The binder covers a surface of baculoviral IAP repeat-containing protein 5, from Cnidaria, that is made mostly of loops, with a little strand and helix alongside. The surface is rich in aspartate and glutamate, interspersed with prolines and aromatic side chains.

The target sequence, possibly one domain of the protein, is: MIEENNNLEFSMHMEKNRKATFVDWPYDDESCLCNSKNMAEAGFFRLKSENEPDLVKCFVCLKQLDGWEPEDDPWKEHKYHSSKCAFIKLNKKECDWTMDDFLKIEAERQKSRVRFHIEQQIEHYKQEAVKSREFIEKII

The binder is a nanobody (VHH) that starts as: EVQLVESGGGLVQAGGSLGLSCSASGLTVSNYINGWYRQAPGKQREFVARIDRNGYLIYADTVKGRFTISRDNAKNTVYLQMNSLKPEDTAVYYCSSQRRHSPPYWGQGTLVTVSS

Here is the predicted structure of the unmutated complex.
């Protein structure tokens, strides 16, 4: 599961693959700033979900955003909500990337994946600690 | 303290119509993205319809042409008009209000049952 998700999200390094995820995107009129082209250029790919019509995720920082409006600029929203994202900081067109740029972005992507996993484990332990305290309070 | 209260749910025959209302307090609906979602027994909550602050509309494919979302800013109320109802539309319907990229507020839900 984690390895399958990593392989899929690794393919999102390519802008064309990110753009391809925007099947039936609700904002694909070219008058919309948050169209699929601009979303992909800003590092986003669409998470298919029956629950949210416009959920997207950055392939590098893993930030998820929804609640888009036609006038939202994906680059600006990405920068505002995830200003430390290495993709935002690099600020280069894909055609201008060097091998060094790619390796730095991939390293940052892997750091984000590890950080997310660690944060999930910390939350699990916090929930286990709450359960243990509640059990002790029942015995007393 | 934001509250969203759905009303208008009930039992209706297939092919019938039903109008849902969502009254908001603690927020002004015109400043929010307003939506309707539904959850059938044993299924995940799914998107139905959404209207943004400027009136831009989105519908799930399963309801396009049958359902209409609207908003009355003077009454601070969001509506869902449901026409040509089918048994598969049976669900608890929830309204939502969210600012861009923020977690939404949710209502308590109203049950809609469509009999065959």
């Amino acid at each position: 599961m984690i390895e399958e998700n990593n392989n899929l999200e690794f393919s999102m390094h390519m802008e064309k693959n990110r753009k391809a995820t925007f099947v039936d995107w609700p904002y694909d009129d070219e008058s919309c700033l948050c169209n699929s082209k601009n979303m992909a250029e800003a590092g986003f790919f669409r998470l298919k979900s029956e629950n949210e019509p416009d959920l997207v995720k950055c392939f590098v920082c893993l930030k998820q955003l929804d609640g888009w409006e036609p006038e939202d600029d994906p680059w600006k929203e990405h920068k505002y909500h995830s200003s430390k994202c290495a993709f935002i900081k690099l600020n280069k067109k894909e055609c201008d990337w060097t091998m060094d740029d790619f390796l730095k972005i991939e390293a940052e992507r892997q750091k984000s994946r590890v950080r997310f996993h660690i944060e999930q484990q910390i939350e699990h332990y916090k929930q286990e600690a709450v359960k243990s305290r509640e059990f002790i309070e029942k015995i007393i | 303290e934001v509250q969203l209260v759905e009303s208008g749910g009930g039992l209706v025959q297939a092919g019938g119509s039903l109008g849902l209302s969502c009254s908001a307090s603690g927020l002004t609906v015109s400043n929010y993205i307003n939506g309707w979602y539904r959850q059938a027994p044993g299924k995940q909550r799914e998107f139905v319809a959404r209207i943004d602050r400027n009136g831009y509309l989105i519908y799930a494919d399963t309801v396009k042409g049958r359902f209409t979302i609207s908003r009355d800013n003077a009454k601070n109320t969001v509506y869902l008009q449901m026409n040509s109802l089918k048994p598969e539309d049976t669900a608890v319907y929830y309204c939502s209000s969210q600012r861009r990229h923020s977690p939404p507020y949710w209502g308590q839900g109203t049950l809609v049952t469509v009999s065959s």

All structures and binding effects described here are predictions, and nothing has been measured. Nanobody residues are numbered sequentially along the chain, without an antibody numbering scheme. Each round makes one edit to the parent sequence, meaning the best design so far, and is compared with it.

Round 1 changes glutamine 98 to histidine in CDR3, and the design ranks worse. Gln98 only grazes target Asp66 and Gly67. The histidine keeps a faint contact with Gly67, while binder His101 loses its packing against target Glu77. A rigid ring here may disturb the way the rest of the loop sits.

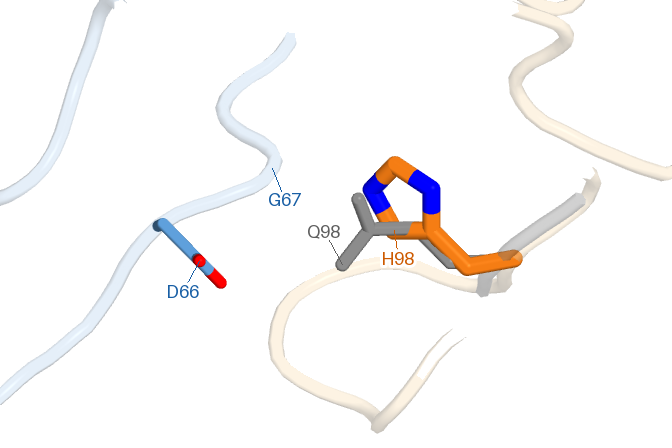
Glutamine 98 to histidine near target Asp66 and Gly67, with the old side chain gray, the new one orange and target residues blue. The close-ups each come from a single predicted structure, whose polar contacts are dashed; only those that persist from model to model count as bonds in the text.

In round 2, histidine 101 to tyrosine, also in CDR3, reduces predicted binding. His101 lies against target Leu65, Trp68, Glu77 and His81, and hydrogen-bonds to Glu77 and the Asp66 backbone. Tyrosine retains only a hydrogen bond to Glu77 and contact with His81, which suggests that it is too long to settle into the same pocket.

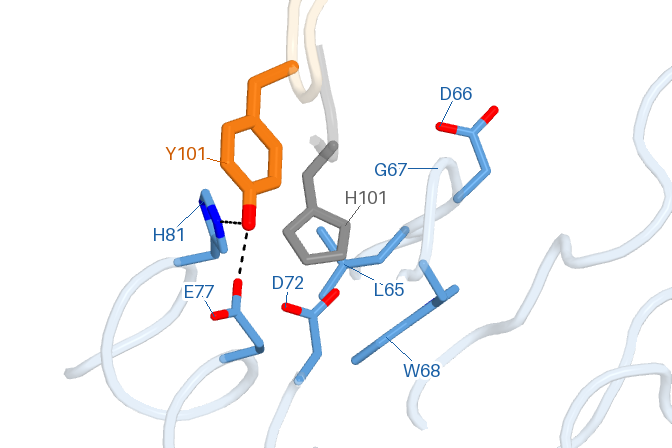
Histidine 101 to tyrosine, with target Leu65, Asp66, Trp68, Glu77 and His81.

Glutamine 98 to tyrosine, in round 3, scores far below the parent sequence. The variant cannot be placed reliably on the target, so no contacts explain the result. Given how little Gln98 touches, both ring substitutions may suffer from crowding or an altered CDR3 shape.

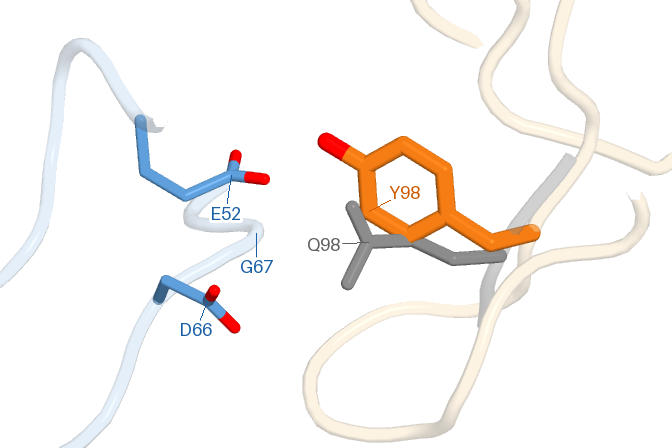
Glutamine 98 to tyrosine, with target Glu52, Asp66 and Gly67.

Round 4 converts aspartate 52 to asparagine in CDR2, and the modelled interface improves. Asp52 holds a negative charge close to target Glu69 and Glu71. The neutral amide hydrogen-bonds to target Tyr27, Glu69 and the Trp68 backbone, and also touches Pro70. Binder His101 gains a backbone hydrogen bond with target Gly67, although binder Asn54 loses its bond to Glu71. Replacing repulsion with a hydrogen-bond donor of similar size probably accounts for the gain. Asn52 is carried forward.

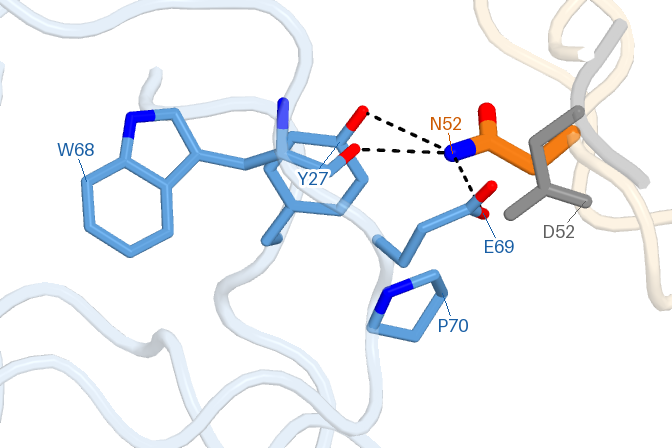
Aspartate 52 to asparagine, with target Tyr27, Trp68, Glu69 and Pro70.

Asparagine 52 to leucine, in round 5, is computed to be unfavorable. Leucine rests against target Tyr27, Glu69 and Pro70 but makes none of the amide's hydrogen bonds. Nearby, binder Arg50 loses its bond to Tyr27 while gaining a salt bridge to target Glu52, and binder Arg53 loses its salt bridge to Glu71. Filling the space without polar groups appears insufficient.

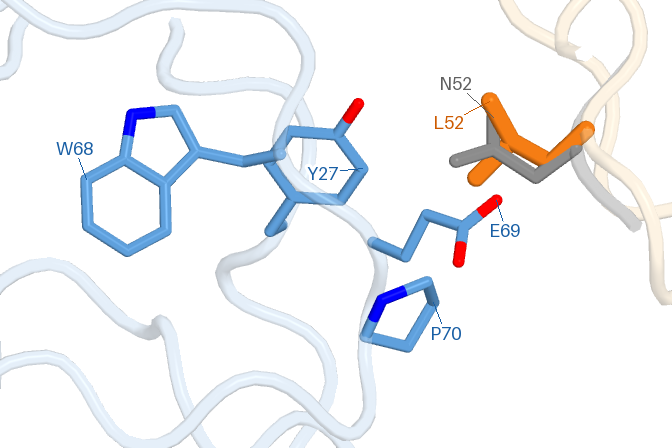
Asparagine 52 to leucine, with target Tyr27, Trp68, Glu69 and Pro70.

With asparagine 52 to lysine in round 6, the design ranks far worse. No dependable binding mode emerges. A positive charge might seem suited to the target's glutamates, but the long side chain may not fit where asparagine bridges Tyr27 and Glu69.

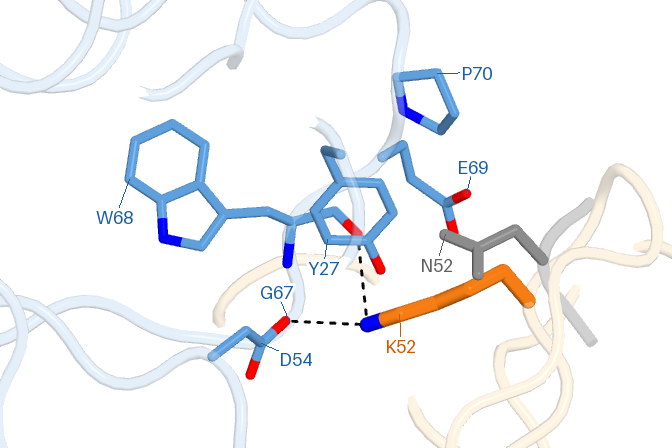
Asparagine 52 to lysine, with target Tyr27, Asp54, Trp68, Glu69 and Pro70.

Round 7 replaces arginine 100 with asparagine in CDR3 and leaves predicted binding essentially unchanged. Salt bridges to target Asp72 and Glu77 give way to a hydrogen bond with Asp72, and contact with Glu69 persists. Either the bridges contribute little or the new bond compensates. The parent sequence keeps Arg100.

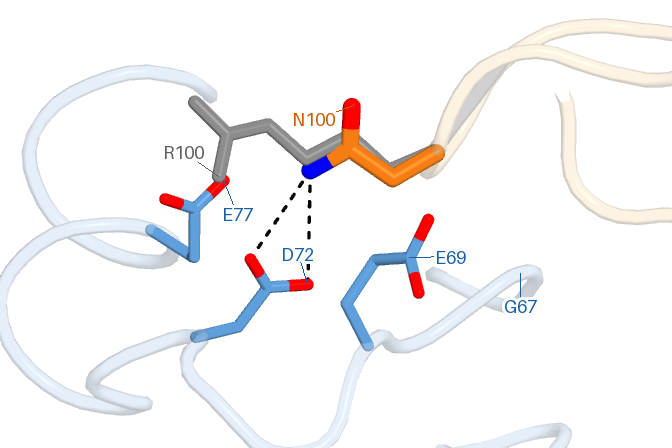
Arginine 100 to asparagine, with target Glu69, Asp72 and Glu77.

In round 8, arginine 50 to tyrosine in CDR2 makes the modelled interface deteriorate sharply. Arg50 forms a salt bridge with target Asp54 and a hydrogen bond with Tyr27, whereas tyrosine merely leans on Pro53. Binder Asn52 also loses its bond to target Glu69, and binder His101 its backbone bond to Gly67. The arginine's charge and reach seem to support contacts beyond its own.

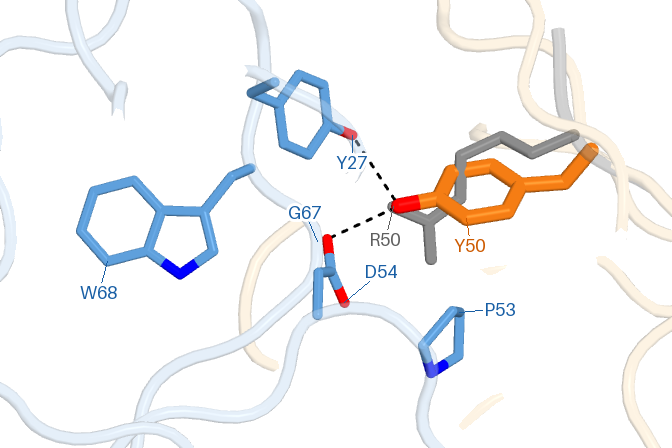
Arginine 50 to tyrosine, with target Tyr27, Pro53 and Asp54.

Round 9 takes isoleucine 58 to aspartate in CDR2, and the variant scores far below the parent sequence. Ile58 covers target Pro26 and Tyr27. The variant's placement is too uncertain to describe, but a carboxylate is likely a poor partner for these rings, particularly on an acidic surface.

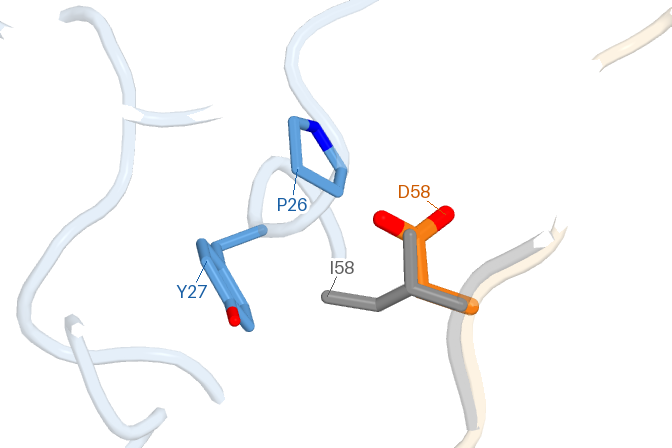
Isoleucine 58 to aspartate, with target Pro26 and Tyr27.

Histidine 101 to phenylalanine, in round 10, improves predicted binding. The histidine's side-chain hydrogen bonds to target Glu77 and the Asp66 backbone disappear. The phenyl ring keeps the contacts with Leu65, Trp68, Glu77 and His81 and adds packing against Gly67 and Asp72, while the main-chain bonds to Asp66 and Gly67 survive. Binder Asn54 replaces Arg53 as the partner of target Glu71. Fuller nonpolar packing seems to outweigh the lost bonds, and Phe101 joins the parent sequence.

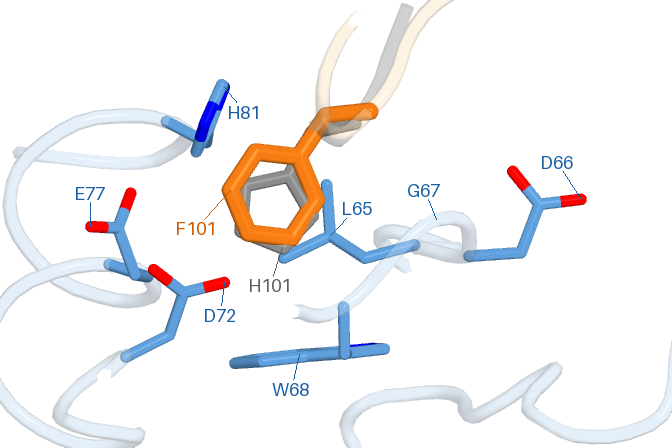
Histidine 101 to phenylalanine, with target Leu65, Gly67, Trp68, Asp72, Glu77 and His81.

Round 11 changes asparagine 52 to histidine, which ranks better. In the current parent sequence, Asn52 hydrogen-bonds to target Tyr27 and the Trp68 backbone but only touches Glu69. Histidine gives up the Trp68 bond, bonds to both Tyr27 and Glu69, and lies against Tyr27 and Pro70. Binder Arg53 regains its salt bridge to Glu71 and binder Ile58 reaches Pro53, while binder Asn54 and Phe101 lose bonds to Glu71 and Asp66, respectively. The imidazole plausibly combines the polarity of asparagine with the packing of leucine. His52 is retained.

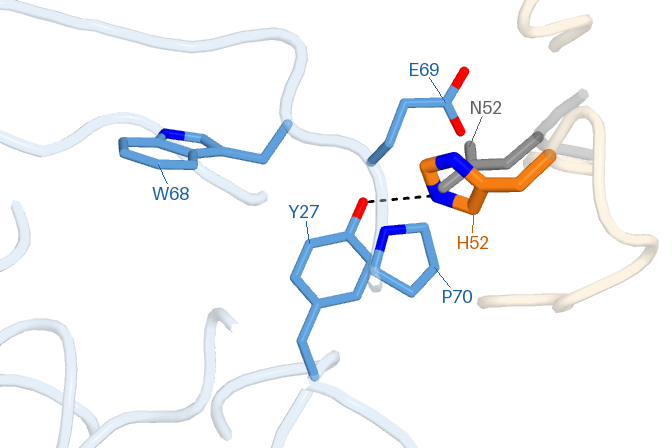
Asparagine 52 to histidine, with target Tyr27, Trp68, Glu69 and Pro70.

Arginine 50 to isoleucine, in round 12, is computed to be unfavorable. Arg50 now forms salt bridges with target Glu52 and Asp54, bonds to Tyr27 and touches Pro53. Isoleucine only brushes Pro53, and binder His52 loses its hydrogen bond to target Glu69. As with tyrosine, an uncharged residue leaves the acidic pair without this partner, which probably explains the decline.

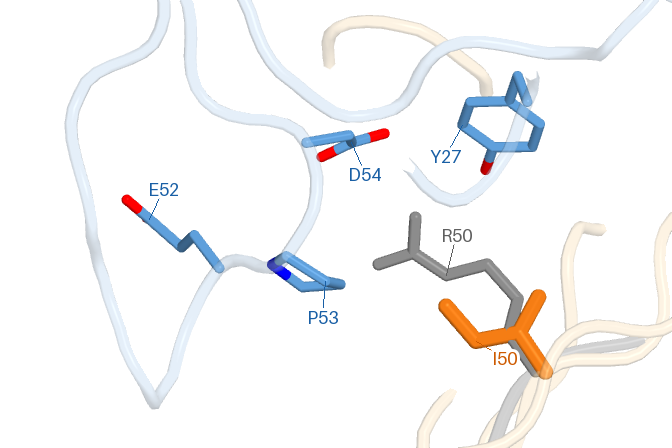
Arginine 50 to isoleucine, with target Tyr27, Glu52, Pro53 and Asp54.

In round 13, tyrosine 56 to phenylalanine in CDR2 scores level with the parent sequence. Removing the hydroxyl costs a hydrogen bond to the backbone of target Pro26, but the ring still meets Tyr27, Asp29, Cys32 and Pro70. The hydroxyl thus appears dispensable. Tyr56 stays.

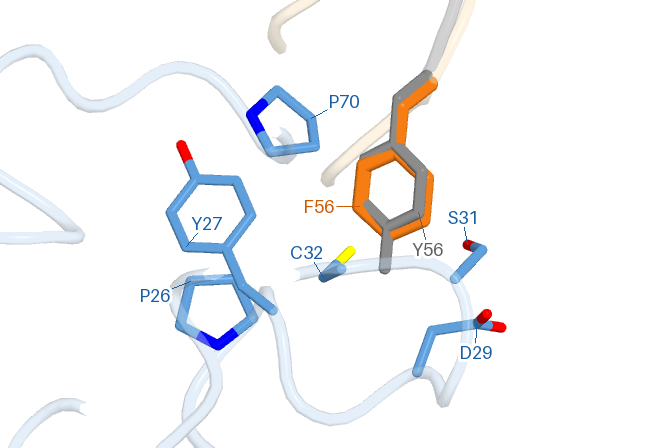
Tyrosine 56 to phenylalanine, with target Pro26, Tyr27, Asp29, Cys32 and Pro70.

Round 14 trims arginine 100 to alanine, and the design ranks about the same. The salt bridges to target Asp72 and Glu77 vanish, leaving only glancing contact with Gly67, Glu69 and Asp72. Since alanine offers no substitute bond, the bridges probably add little, perhaps because water competes for them. The edit is not adopted.

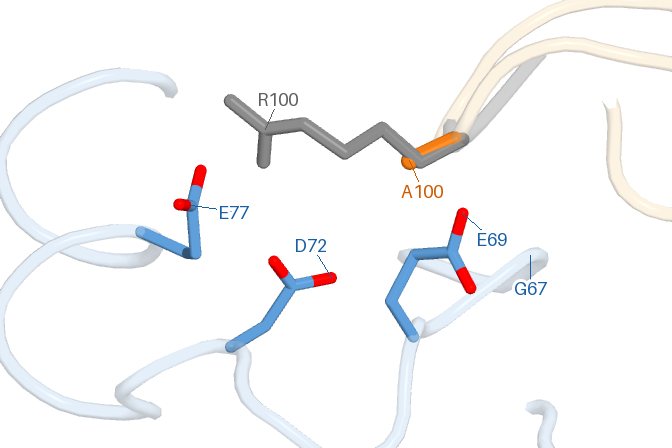
Arginine 100 to alanine, with target Gly67, Glu69, Asp72 and Glu77.

With phenylalanine 101 to tyrosine in round 15, predicted binding is greatly reduced. The ring loses target Leu65, Gly67, Trp68 and Asp72, along with the backbone bond to Gly67. It instead hydrogen-bonds to Glu77 and lies against Tyr80 and His81, and binder His52 loses its bond to target Glu69. As in round 2, the pocket seems to lack room for the hydroxyl.

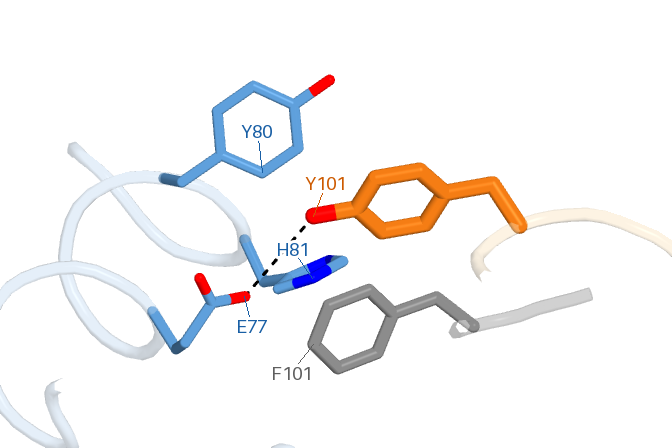
Phenylalanine 101 to tyrosine, with the old binder laid onto the new pose beside target Glu77, Tyr80 and His81.

Round 16 exchanges arginine 53 for lysine in CDR2, with no appreciable change in predicted binding. Lysine still touches target Glu69 but lacks the arginine's salt bridges to Glu69 and Glu71. Those pairings appear to matter little, at least while a positive charge remains nearby. Arg53 is kept.

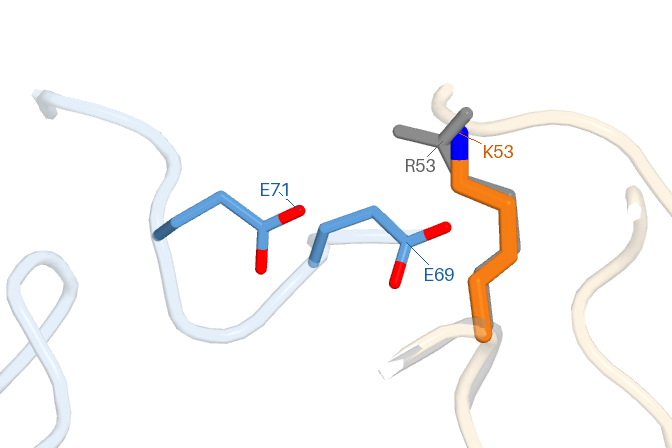
Arginine 53 to lysine, with target Glu69 and Glu71.

Arginine 100 to lysine, in round 17, is computed to be neutral. Lysine reproduces the contact with target Glu69 and the salt bridges to Asp72 and Glu77, as expected of a similarly long, basic side chain. The parent sequence remains as it was.

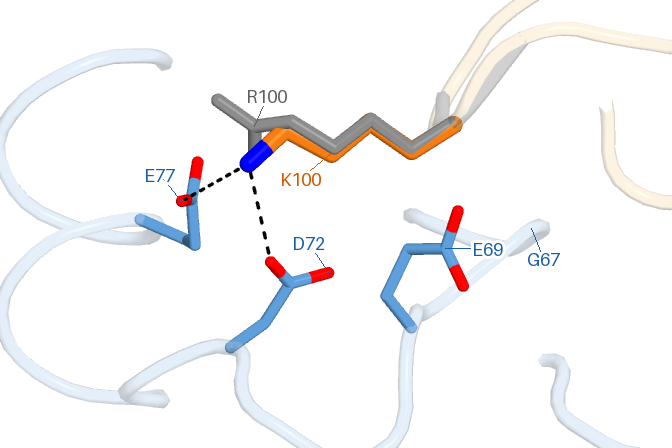
Arginine 100 to lysine, with target Glu69, Asp72 and Glu77.

The best design comes from round 11 and differs from the start by aspartate 52 to histidine, reached through asparagine, and histidine 101 to phenylalanine. It ranks far better than the starting design, and its interface is predicted with confidence.

Its sequence is: EVQLVESGGGLVQAGGSLGLSCSASGLTVSNYINGWYRQAPGKQREFVARIHRNGYLIYADTVKGRFTISRDNAKNTVYLQMNSLKPEDTAVYYCSSQRRFSPPYWGQGTLVTVSS

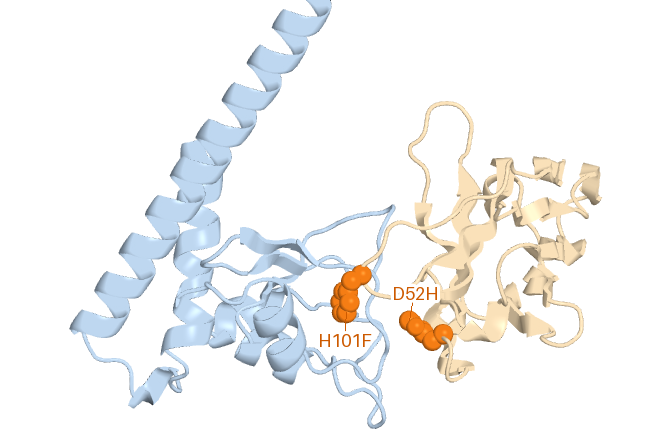
The final complex, with the target pale blue, the binder pale orange and the side chains that differ from the start shown as orange spheres.

The predictions favor an interface carried by binder positions 50, 52, 58 and 101. Position 50 does best with arginine, which pairs with target Glu52 and Asp54, and worse with tyrosine or isoleucine. Position 52 prefers a compact hydrogen-bond donor between target Tyr27 and Glu69, with histidine ahead of asparagine, and disfavors aspartate, leucine and lysine. Position 58 is better served by nonpolar isoleucine than by aspartate over target Pro26 and Tyr27. Position 101 favors phenylalanine in the pocket lined by target Leu65, Trp68 and His81, where tyrosine is to be avoided.

Elsewhere on the binder, the predictions favor keeping glutamine over histidine or tyrosine at 98, and accept either aromatic ring tried at 56, lysine at 53, and every replacement tried at 100. Although the target is acidic, well-fitted rings and well-placed polar groups appear to count for more in the models than the sheer number of salt bridges.